# Substitutions at the interface between a nanobody and a bacterial thioesterase

The starting design is a 116-residue nanobody that sits side-on against a thioesterase from Gammaproteobacteria, meeting it with its framework as well as its CDR loops. All structures and binding effects described here are computed estimates, and none has been tested by experiment.

Target sequence: MVVHQGVAHPNMCDIMGHMTTRYYVAMFDDASYHFLFKAFGWAGDHAQTEGVGWADVKHVIDYADEVGAGDLLEISAQLEKIGGKSLTVSYSMFNISRNNLAATLQSTSVYFDLTARKAIPITDAMRDQASTYLAPASP

Starting nanobody: EVQLVESGGGLVQAGGSLRLSCAASGSGLRIIEMGWYRQAPGKQRVVVASITSSGETTYSNSVKGRFTISRDNAKNTVYLQMNSLKPEDTAVYYCWLIGPGFRLYWGQGTQVTVSS

Backbone model:
Amino acid sequence: MVVHQGVAHPNMCDIMGHMTTRYYVAMFDDASYHFLFKAFGWAGDHAQTEGVGWADVKHVIDYADEVGAGDLLEISAQLEKIGGKSLTVSYSMFNISRNNLAATLQSTSVYFDLTARKAIPITDAMRDQASTYLAPASP
Amino acid sequence: EVQLVESGGGLVQAGGSLRLSCAASGSGLRIIEMGWYRQAPGKQRVVVASITSSGETTYSNSVKGRFTISRDNAKNTVYLQMNSLKPEDTAVYYCWLIGPGFRLYWGQGTQVTVSS
Repeated sequence: MVVHQGVAHPNMCDIMGHMTTRYYVAMFDDASYHFLFKAFGWAGDHAQTEGVGWADVKHVIDYADEVGAGDLLEISAQLEKIGGKSLTVSYSMFNISRNNLAATLQSTSVYFDLTARKAIPITDAMRDQASTYLAPASP
Repeated sequence: EVQLVESGGGLVQAGGSLRLSCAASGSGLRIIEMGWYRQAPGKQRVVVASITSSGETTYSNSVKGRFTISRDNAKNTVYLQMNSLKPEDTAVYYCWLIGPGFRLYWGQGTQVTVSS
């Protein structure tokens, strides 16, 4: 599932013309918002009305290749696991311009009550809605 | 500026059908994906259907087989055909789109009420 499309602008790059790691992370973060919206209907502007959110617990990023200024990027997401209160999502950043894998992220986050400031269970309705995005068997 | 205009909501008896429309407008608008979400009072929002510019569709389990999403790329319009409506489908339905820069936009919504 595509969750981000972007470009490596020159201002994201170091003096060698390579995108710095902060922008890999920034693009993965943007992708996670689109994933959460499509999977759960959760968005930043609407989070305040419901008092719930997602807290990042762990990120594992593998940097597979360099990204150059002007390269076109696409991030896809796959839901790996829905735990009791937690979510594990894998993201793949592809460099369309170079036709290679730029990086991957495995993200673990927890469903969170923003008022009580504690992790809360993912509901059965949420599990059912998100099951569409679980790692598929072949069609 | 991107504007989304929903139409086609209303009151319908259970088992009935409605067709929602959403027209997107804006200078230089390129739409990556369009879809619908719904929210009933006191309930969480549910993304019910989406369609990409290439025609790939996704449905929530609660509407699969009953709802059909389609788009007219020439008109920047998305449609939601809702068949076999149930009281549980009663909600405000919001059109959304993903445009350039992967920005997400939403409309003001249209009410759908399904009576038993």

Numbering is sequential along each chain and follows no antibody scheme. Binder Tyr37, Val47, Trp96 and Leu104 gather around target Phe37. In CDR3, Phe102 lies against the target strand from Val2 to Gln5 and against target His34, with which it also forms a backbone hydrogen bond. Glu33 in CDR1 makes a salt bridge with target Lys38, while framework residues Gln39, Gln44, Arg45, Asn61 and Trp106 add hydrogen bonds. Each trial modifies the best design so far, called the parent, and is compared with it.

## 1. Tyr59Pro + Leu104Phe

With Tyr59Pro + Leu104Phe, the modelled interaction gets much weaker. In the parent, Tyr59 grazes target Thr132 and Leu104 rests on target Phe37. The variant cannot be placed reliably, so its contacts are unknown. Proline may distort the backbone, or the larger phenylalanine may crowd the target ring.

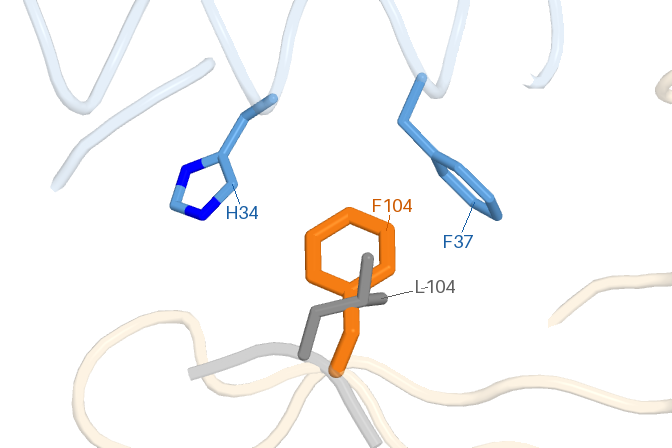
Leu104Phe beside target His34 and Phe37, with the old side chain gray, the new one orange and target residues blue. Each close-up shows one of several predicted models, with close polar atoms joined by dashes; some don't hold up in repeat predictions, and the text doesn't count them.

## 2. Glu33Trp + Ser50Tyr

Glu33Trp + Ser50Tyr greatly weakens the predicted interaction, and no dependable pose emerges. Tryptophan cannot reproduce the salt bridge from binder Glu33 to target Lys38. That loss is a plausible cause, although tyrosine also adds bulk where Ser50 has no persistent target contact.

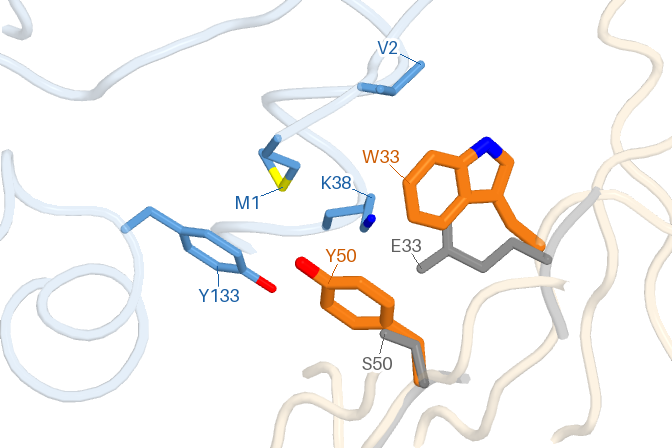
Glu33Trp + Ser50Tyr overlaid on the parent's pose, near target Met1, Val2, Lys38 and Tyr133.

## 3. Ser50Gln + Trp96Tyr

The pair Ser50Gln + Trp96Tyr makes the modelled interaction far weaker and leaves the binding geometry uncertain. The parent's Trp96 presses against target Phe37, and the smaller tyrosine ring may cover it less well. The glutamine's effect cannot be separated from this.

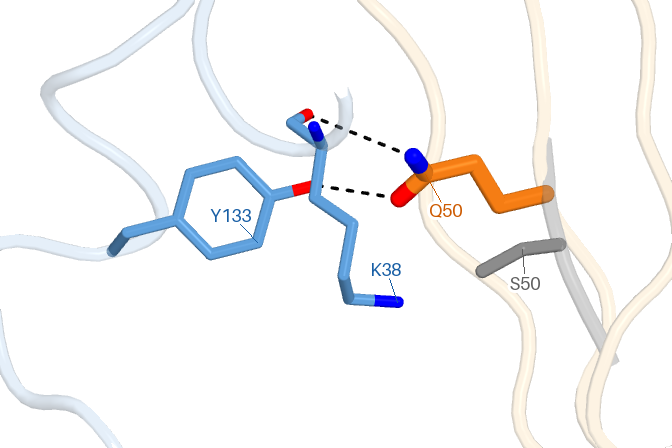
Ser50Gln with target Lys38 and Tyr133.

## 4. Ser50Tyr + Phe102Leu

After Ser50Tyr + Phe102Leu, predicted binding is much weaker, with no trustworthy placement. Leucine stays hydrophobic but lacks the flat ring that binder Phe102 lays against the target's first strand and His34. Tyr50 has now featured in two losses, however, so either substitution could be responsible.

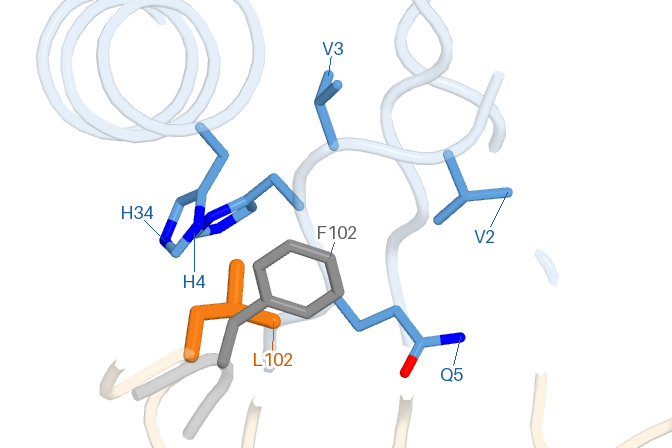
Phe102Leu with target Val2 to Gln5 and His34.

## 5. Tyr59Phe + Leu104Thr

Tyr59Phe + Leu104Thr weakens the modelled interaction, though less severely than the preceding pairs. The new contacts are unresolved. Binder position 59 loses only a hydroxyl at the rim, whereas threonine puts a shorter, more polar side chain where Leu104 meets target Phe37, which seems the likelier cost.

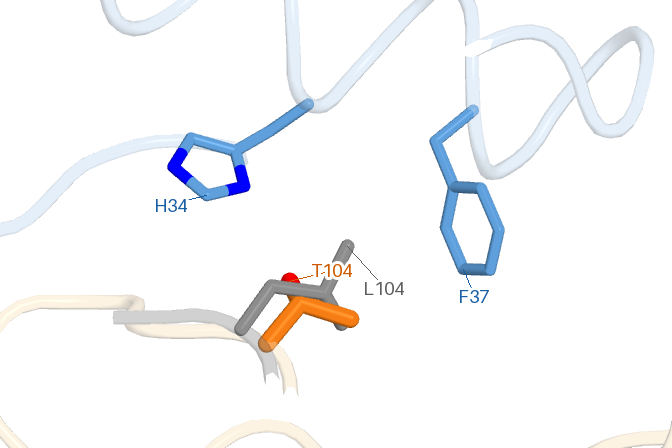
Leu104Thr near target His34 and Phe37.

## 6. Ser50Glu + Phe102Leu

Ser50Glu + Phe102Leu gives a far weaker predicted interaction and no settled pose. Binder Leu102 has now fared poorly with two different partners, suggesting that the ring against target His34 matters. The added negative charge at binder position 50 may also contribute.

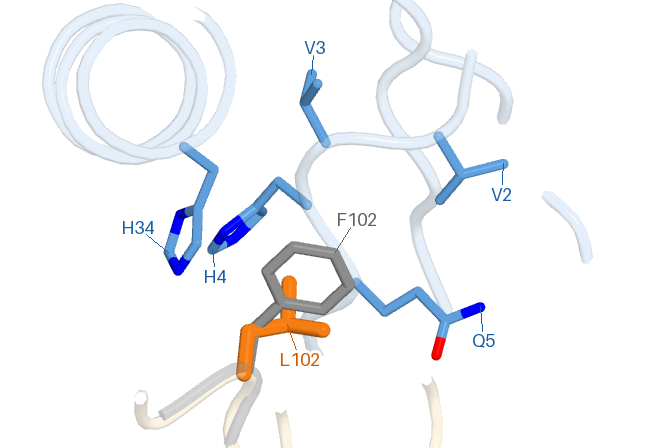
Phe102Leu superimposed on the parent's pose, with target Val2 to Gln5 and His34.

## 7. Thr58Leu + Phe102Tyr

With Thr58Leu + Phe102Tyr, modelled binding weakens sharply. The parent's Thr58 only brushes target Thr132 and Tyr133, and tyrosine preserves the ring at binder position 102. These contacts do not explain the loss, and the variant offers no reliable pose to inspect.

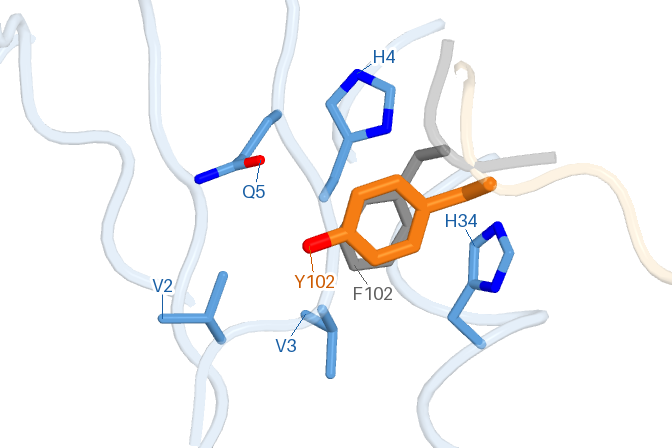
Phe102Tyr beside target Val2 to Gln5 and His34.

## 8. Ser50Phe + Tyr59Arg

Ser50Phe + Tyr59Arg makes the modelled interaction much stronger, and both substitutions pass into the new parent. Where serine had no lasting contact, binder Phe50 nestles against target Met1, Lys38 and Tyr133. A methionine, a lysine's hydrocarbon stem and an aromatic ring are suitable neighbours for a phenyl group. Binder Arg59, like the tyrosine before it, only skims target Thr132.

Elsewhere, binder Val47 gains contact with target Lys38, and binder Asn61 adds packing and a backbone hydrogen bond to target Thr132. Binder Gln39 loses its hydrogen bond to target Glu50. The packing around Phe50 is a plausible source of the gain, but neither substitution is tested alone.

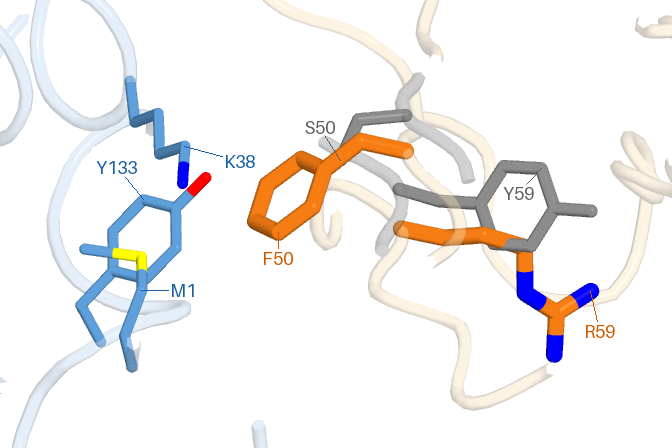
Ser50Phe + Tyr59Arg with target Met1, Lys38 and Tyr133.

## 9. Phe50Leu + Phe102Ala

Phe50Leu + Phe102Ala leaves predicted binding far weaker than in the new parent, and the pose becomes uncertain. Two rings disappear together, probably reducing coverage of both the target's Met1, Lys38 and Tyr133 patch and the surface beside its His34.

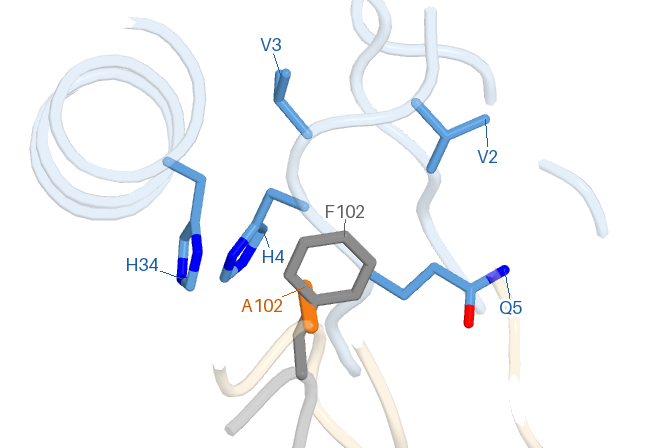
Phe102Ala with target Val2 to Gln5 and His34.

## 10. Ile98Leu + Phe102Leu

Under Ile98Leu + Phe102Leu, the modelled interaction gets much weaker, with no credible placement. The parent's Ile98 makes only glancing contact with target His34 and Lys38, and leucine keeps its size. Suspicion therefore falls again on removing the ring at binder position 102, though altered branching could also disturb CDR3.

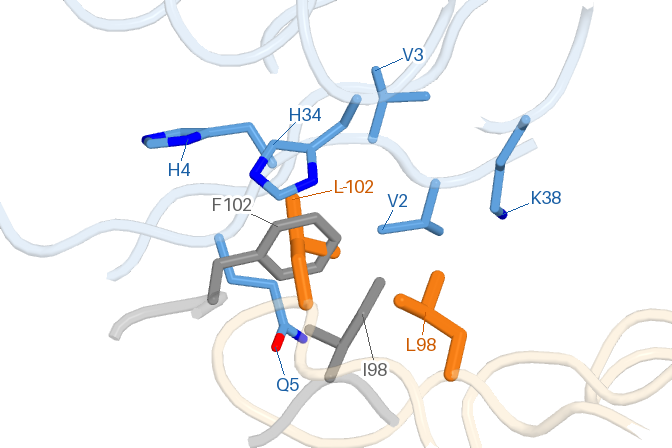
Ile98Leu + Phe102Leu near target Val2 to Gln5, His34 and Lys38.

## 11. Glu56Lys + Phe102Tyr

Glu56Lys + Phe102Tyr strengthens the modelled interaction, and this variant becomes the parent. Binder Tyr102 keeps the packing against target Val3, His4, Gln5 and His34, along with the backbone hydrogen bond, but no longer rests on Val2. Neither residue at binder position 56 contacts the target consistently, so the contacts leave the gain unexplained. Tyrosine is evidently acceptable here, which hints that trial 7 suffered from Thr58Leu or from its different parent.

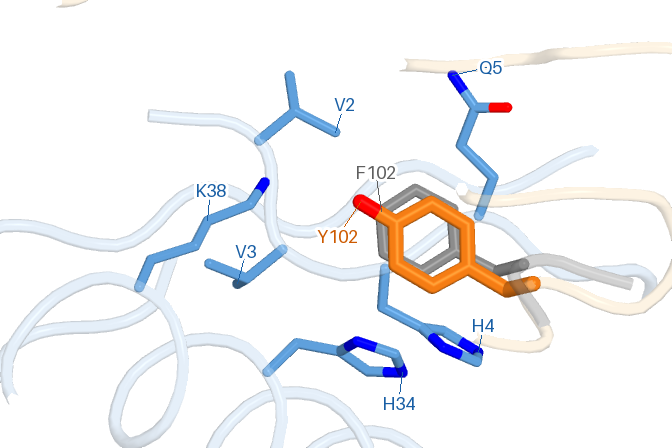
Phe102Tyr with target Val2 to Gln5, His34 and Lys38.

## 12. Ile98Val + Leu104Val

Ile98Val + Leu104Val produces much weaker predicted binding and no dependable geometry. Each side chain loses one carbon. Since binder Leu104 sits against target Phe37 while Ile98 merely grazes target His34, shortening the leucine may be the more damaging change.

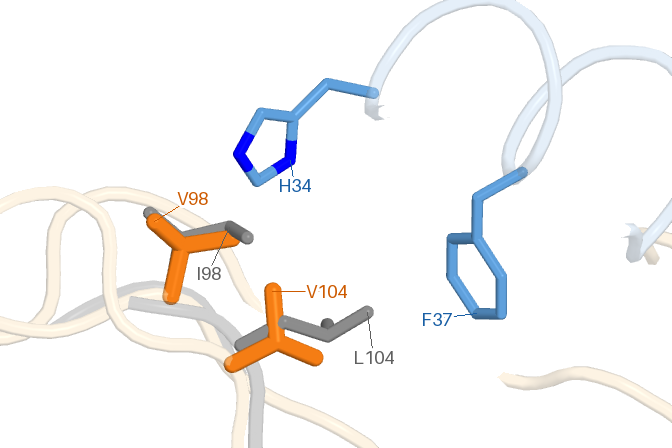
Ile98Val + Leu104Val overlaid on the parent's pose, beside target His34 and Phe37.

## 13. Arg59Gln + Tyr102Val

With Arg59Gln + Tyr102Val, the modelled interaction is far weaker. Binder Val102 retains contact with target His4 and His34, including the backbone hydrogen bond, but gives up Val3 and Gln5. Binder Gln59 still only brushes target Thr132. Elsewhere, binder Ile98 settles against target His34, and binder Asn61 loses its hydrogen bond to target Ser131. The pattern suggests that valine is too short to cover the target strand.

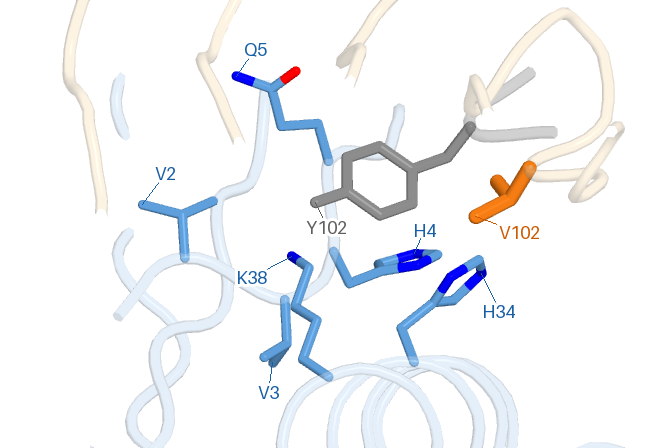
Tyr102Val near target Val2 to Gln5, His34 and Lys38.

## 14. Phe50Leu + Leu104Phe

Phe50Leu + Leu104Phe weakens predicted binding greatly, leaving the new contacts undetermined. Leucine may underfill the space by target Met1, Lys38 and Tyr133, while phenylalanine may overfill that by target Phe37. Both substitutions appear in earlier losses, but never alone.

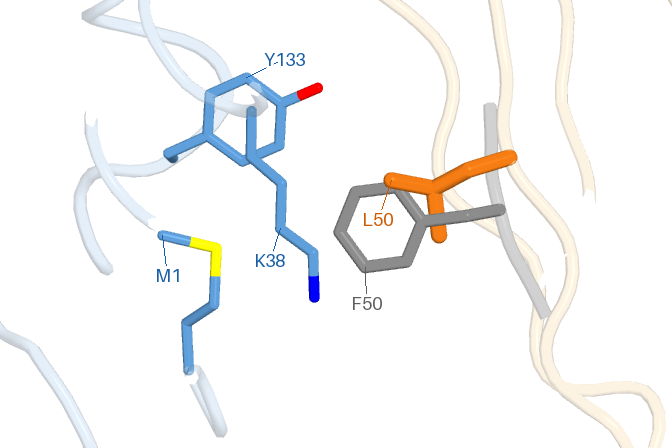
Phe50Leu with target Met1, Lys38 and Tyr133.

## 15. Ile98Phe + Tyr102Gly

Ile98Phe + Tyr102Gly yields a much weaker modelled interaction. Binder Phe98 now lies against target His34 and Phe37, making more contact than isoleucine does. Gly102 keeps the backbone hydrogen bond to target His34 but loses all of tyrosine's packing. A ring added nearby apparently cannot compensate, and glycine may also loosen the loop.

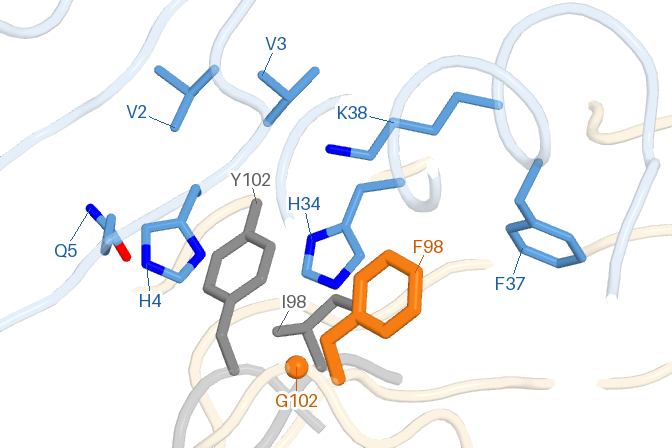
Ile98Phe + Tyr102Gly with target Val2 to Gln5, His34, Phe37 and Lys38.

## 16. Ile98Ser + Tyr102Gln

Following Ile98Ser + Tyr102Gln, the predicted interaction is far weaker and no reliable pose is found. Both replacements are polar and non-aromatic, so CDR3 probably offers too little hydrophobic surface to target His34 and the adjacent strand.

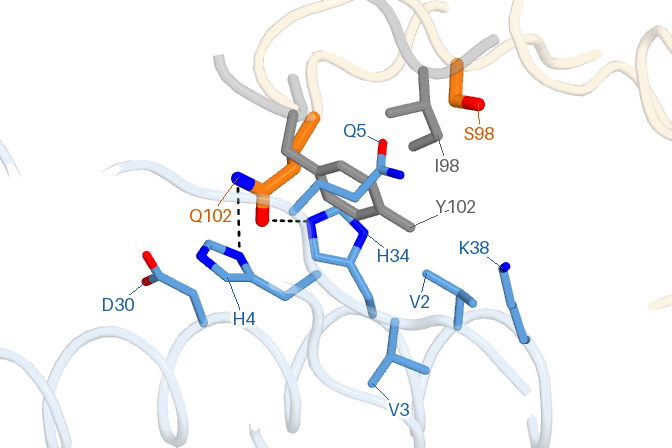
Ile98Ser + Tyr102Gln near target Val2 to Gln5, Asp30, His34 and Lys38.

## 17. Ile98Tyr + Tyr102Gly

Ile98Tyr + Tyr102Gly makes modelled binding much weaker, without a convincing placement. Glycine has no side chain to replace binder Tyr102 along the target strand. As in trial 15, an aromatic residue at binder position 98 seems unable to make up the difference.

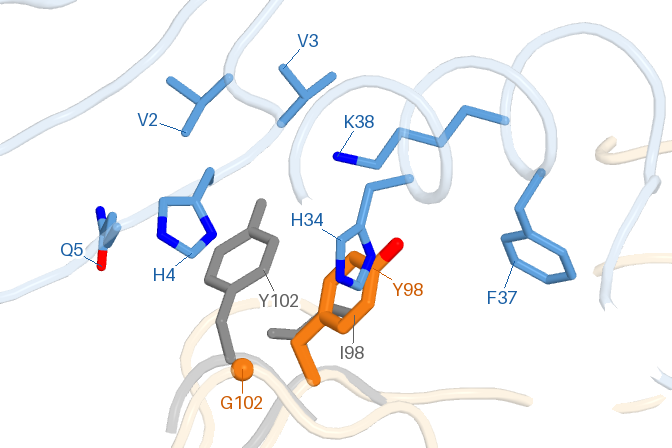
Ile98Tyr + Tyr102Gly superimposed on the parent's pose, with target Val2 to Gln5, His34, Phe37 and Lys38.

## 18. Glu33Gln + Tyr102Phe

With Glu33Gln + Tyr102Phe, the modelled interaction gets far weaker and the pose is uncertain. Phenylalanine serves at binder position 102 in earlier parents, which points toward Glu33Gln as the larger cost. Glutamine resembles glutamate in shape but lacks the charge for a salt bridge with target Lys38. This reading agrees with trial 2, although neither trial isolates the position.

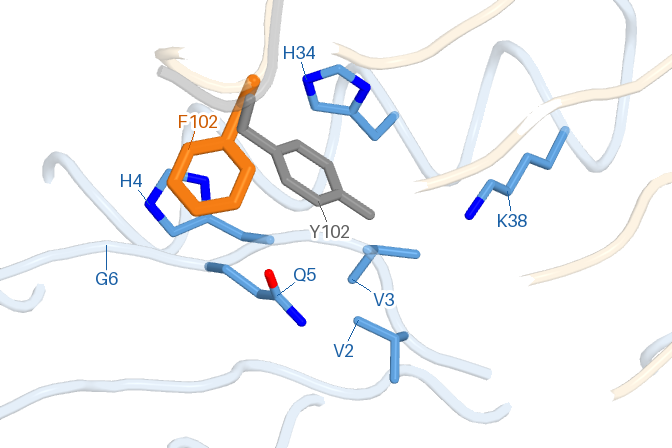
Tyr102Phe overlaid on the parent's pose, with target Val2 to Gly6, His34 and Lys38.

## The resulting design and the target's preferences

The best design is the parent established in trial 11, carrying Ser50Phe + Glu56Lys + Tyr59Arg + Phe102Tyr. Its predicted interaction is much stronger than that of the starting nanobody, and its interface is modelled with moderate confidence.

Final nanobody: EVQLVESGGGLVQAGGSLRLSCAASGSGLRIIEMGWYRQAPGKQRVVVAFITSSGKTTRSNSVKGRFTISRDNAKNTVYLQMNSLKPEDTAVYYCWLIGPGYRLYWGQGTQVTVSS

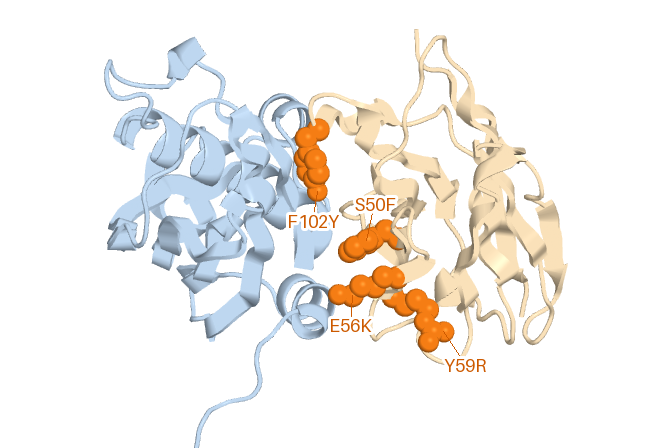
The whole final complex, with the target pale blue, the binder pale orange and side chains that differ from the start as orange spheres.

The predictions favor a binder that covers three neighbouring patches. Tyrosine or phenylalanine at binder position 102 spans the target's first strand and His34. Phenylalanine at binder position 50 reaches target Met1, Lys38 and Tyr133. Binder Tyr37, Val47, Trp96 and Leu104 supply hydrophobic surface around target Phe37. Alongside this packing, the favored design keeps an acidic side chain at position 33 opposite target Lys38, and polar framework contacts through Gln44, Arg45 and Asn61. Its Lys56 and Arg59 accompany the gains but have little or no target contact, so their value is unresolved.

Because every trial pairs two substitutions, advice about single positions remains an inference. Within that limit, the predictions argue against removing the ring at binder position 50 or 102, even with a ring added at 98, and against neutralizing Glu33 or resizing Trp96 and Leu104.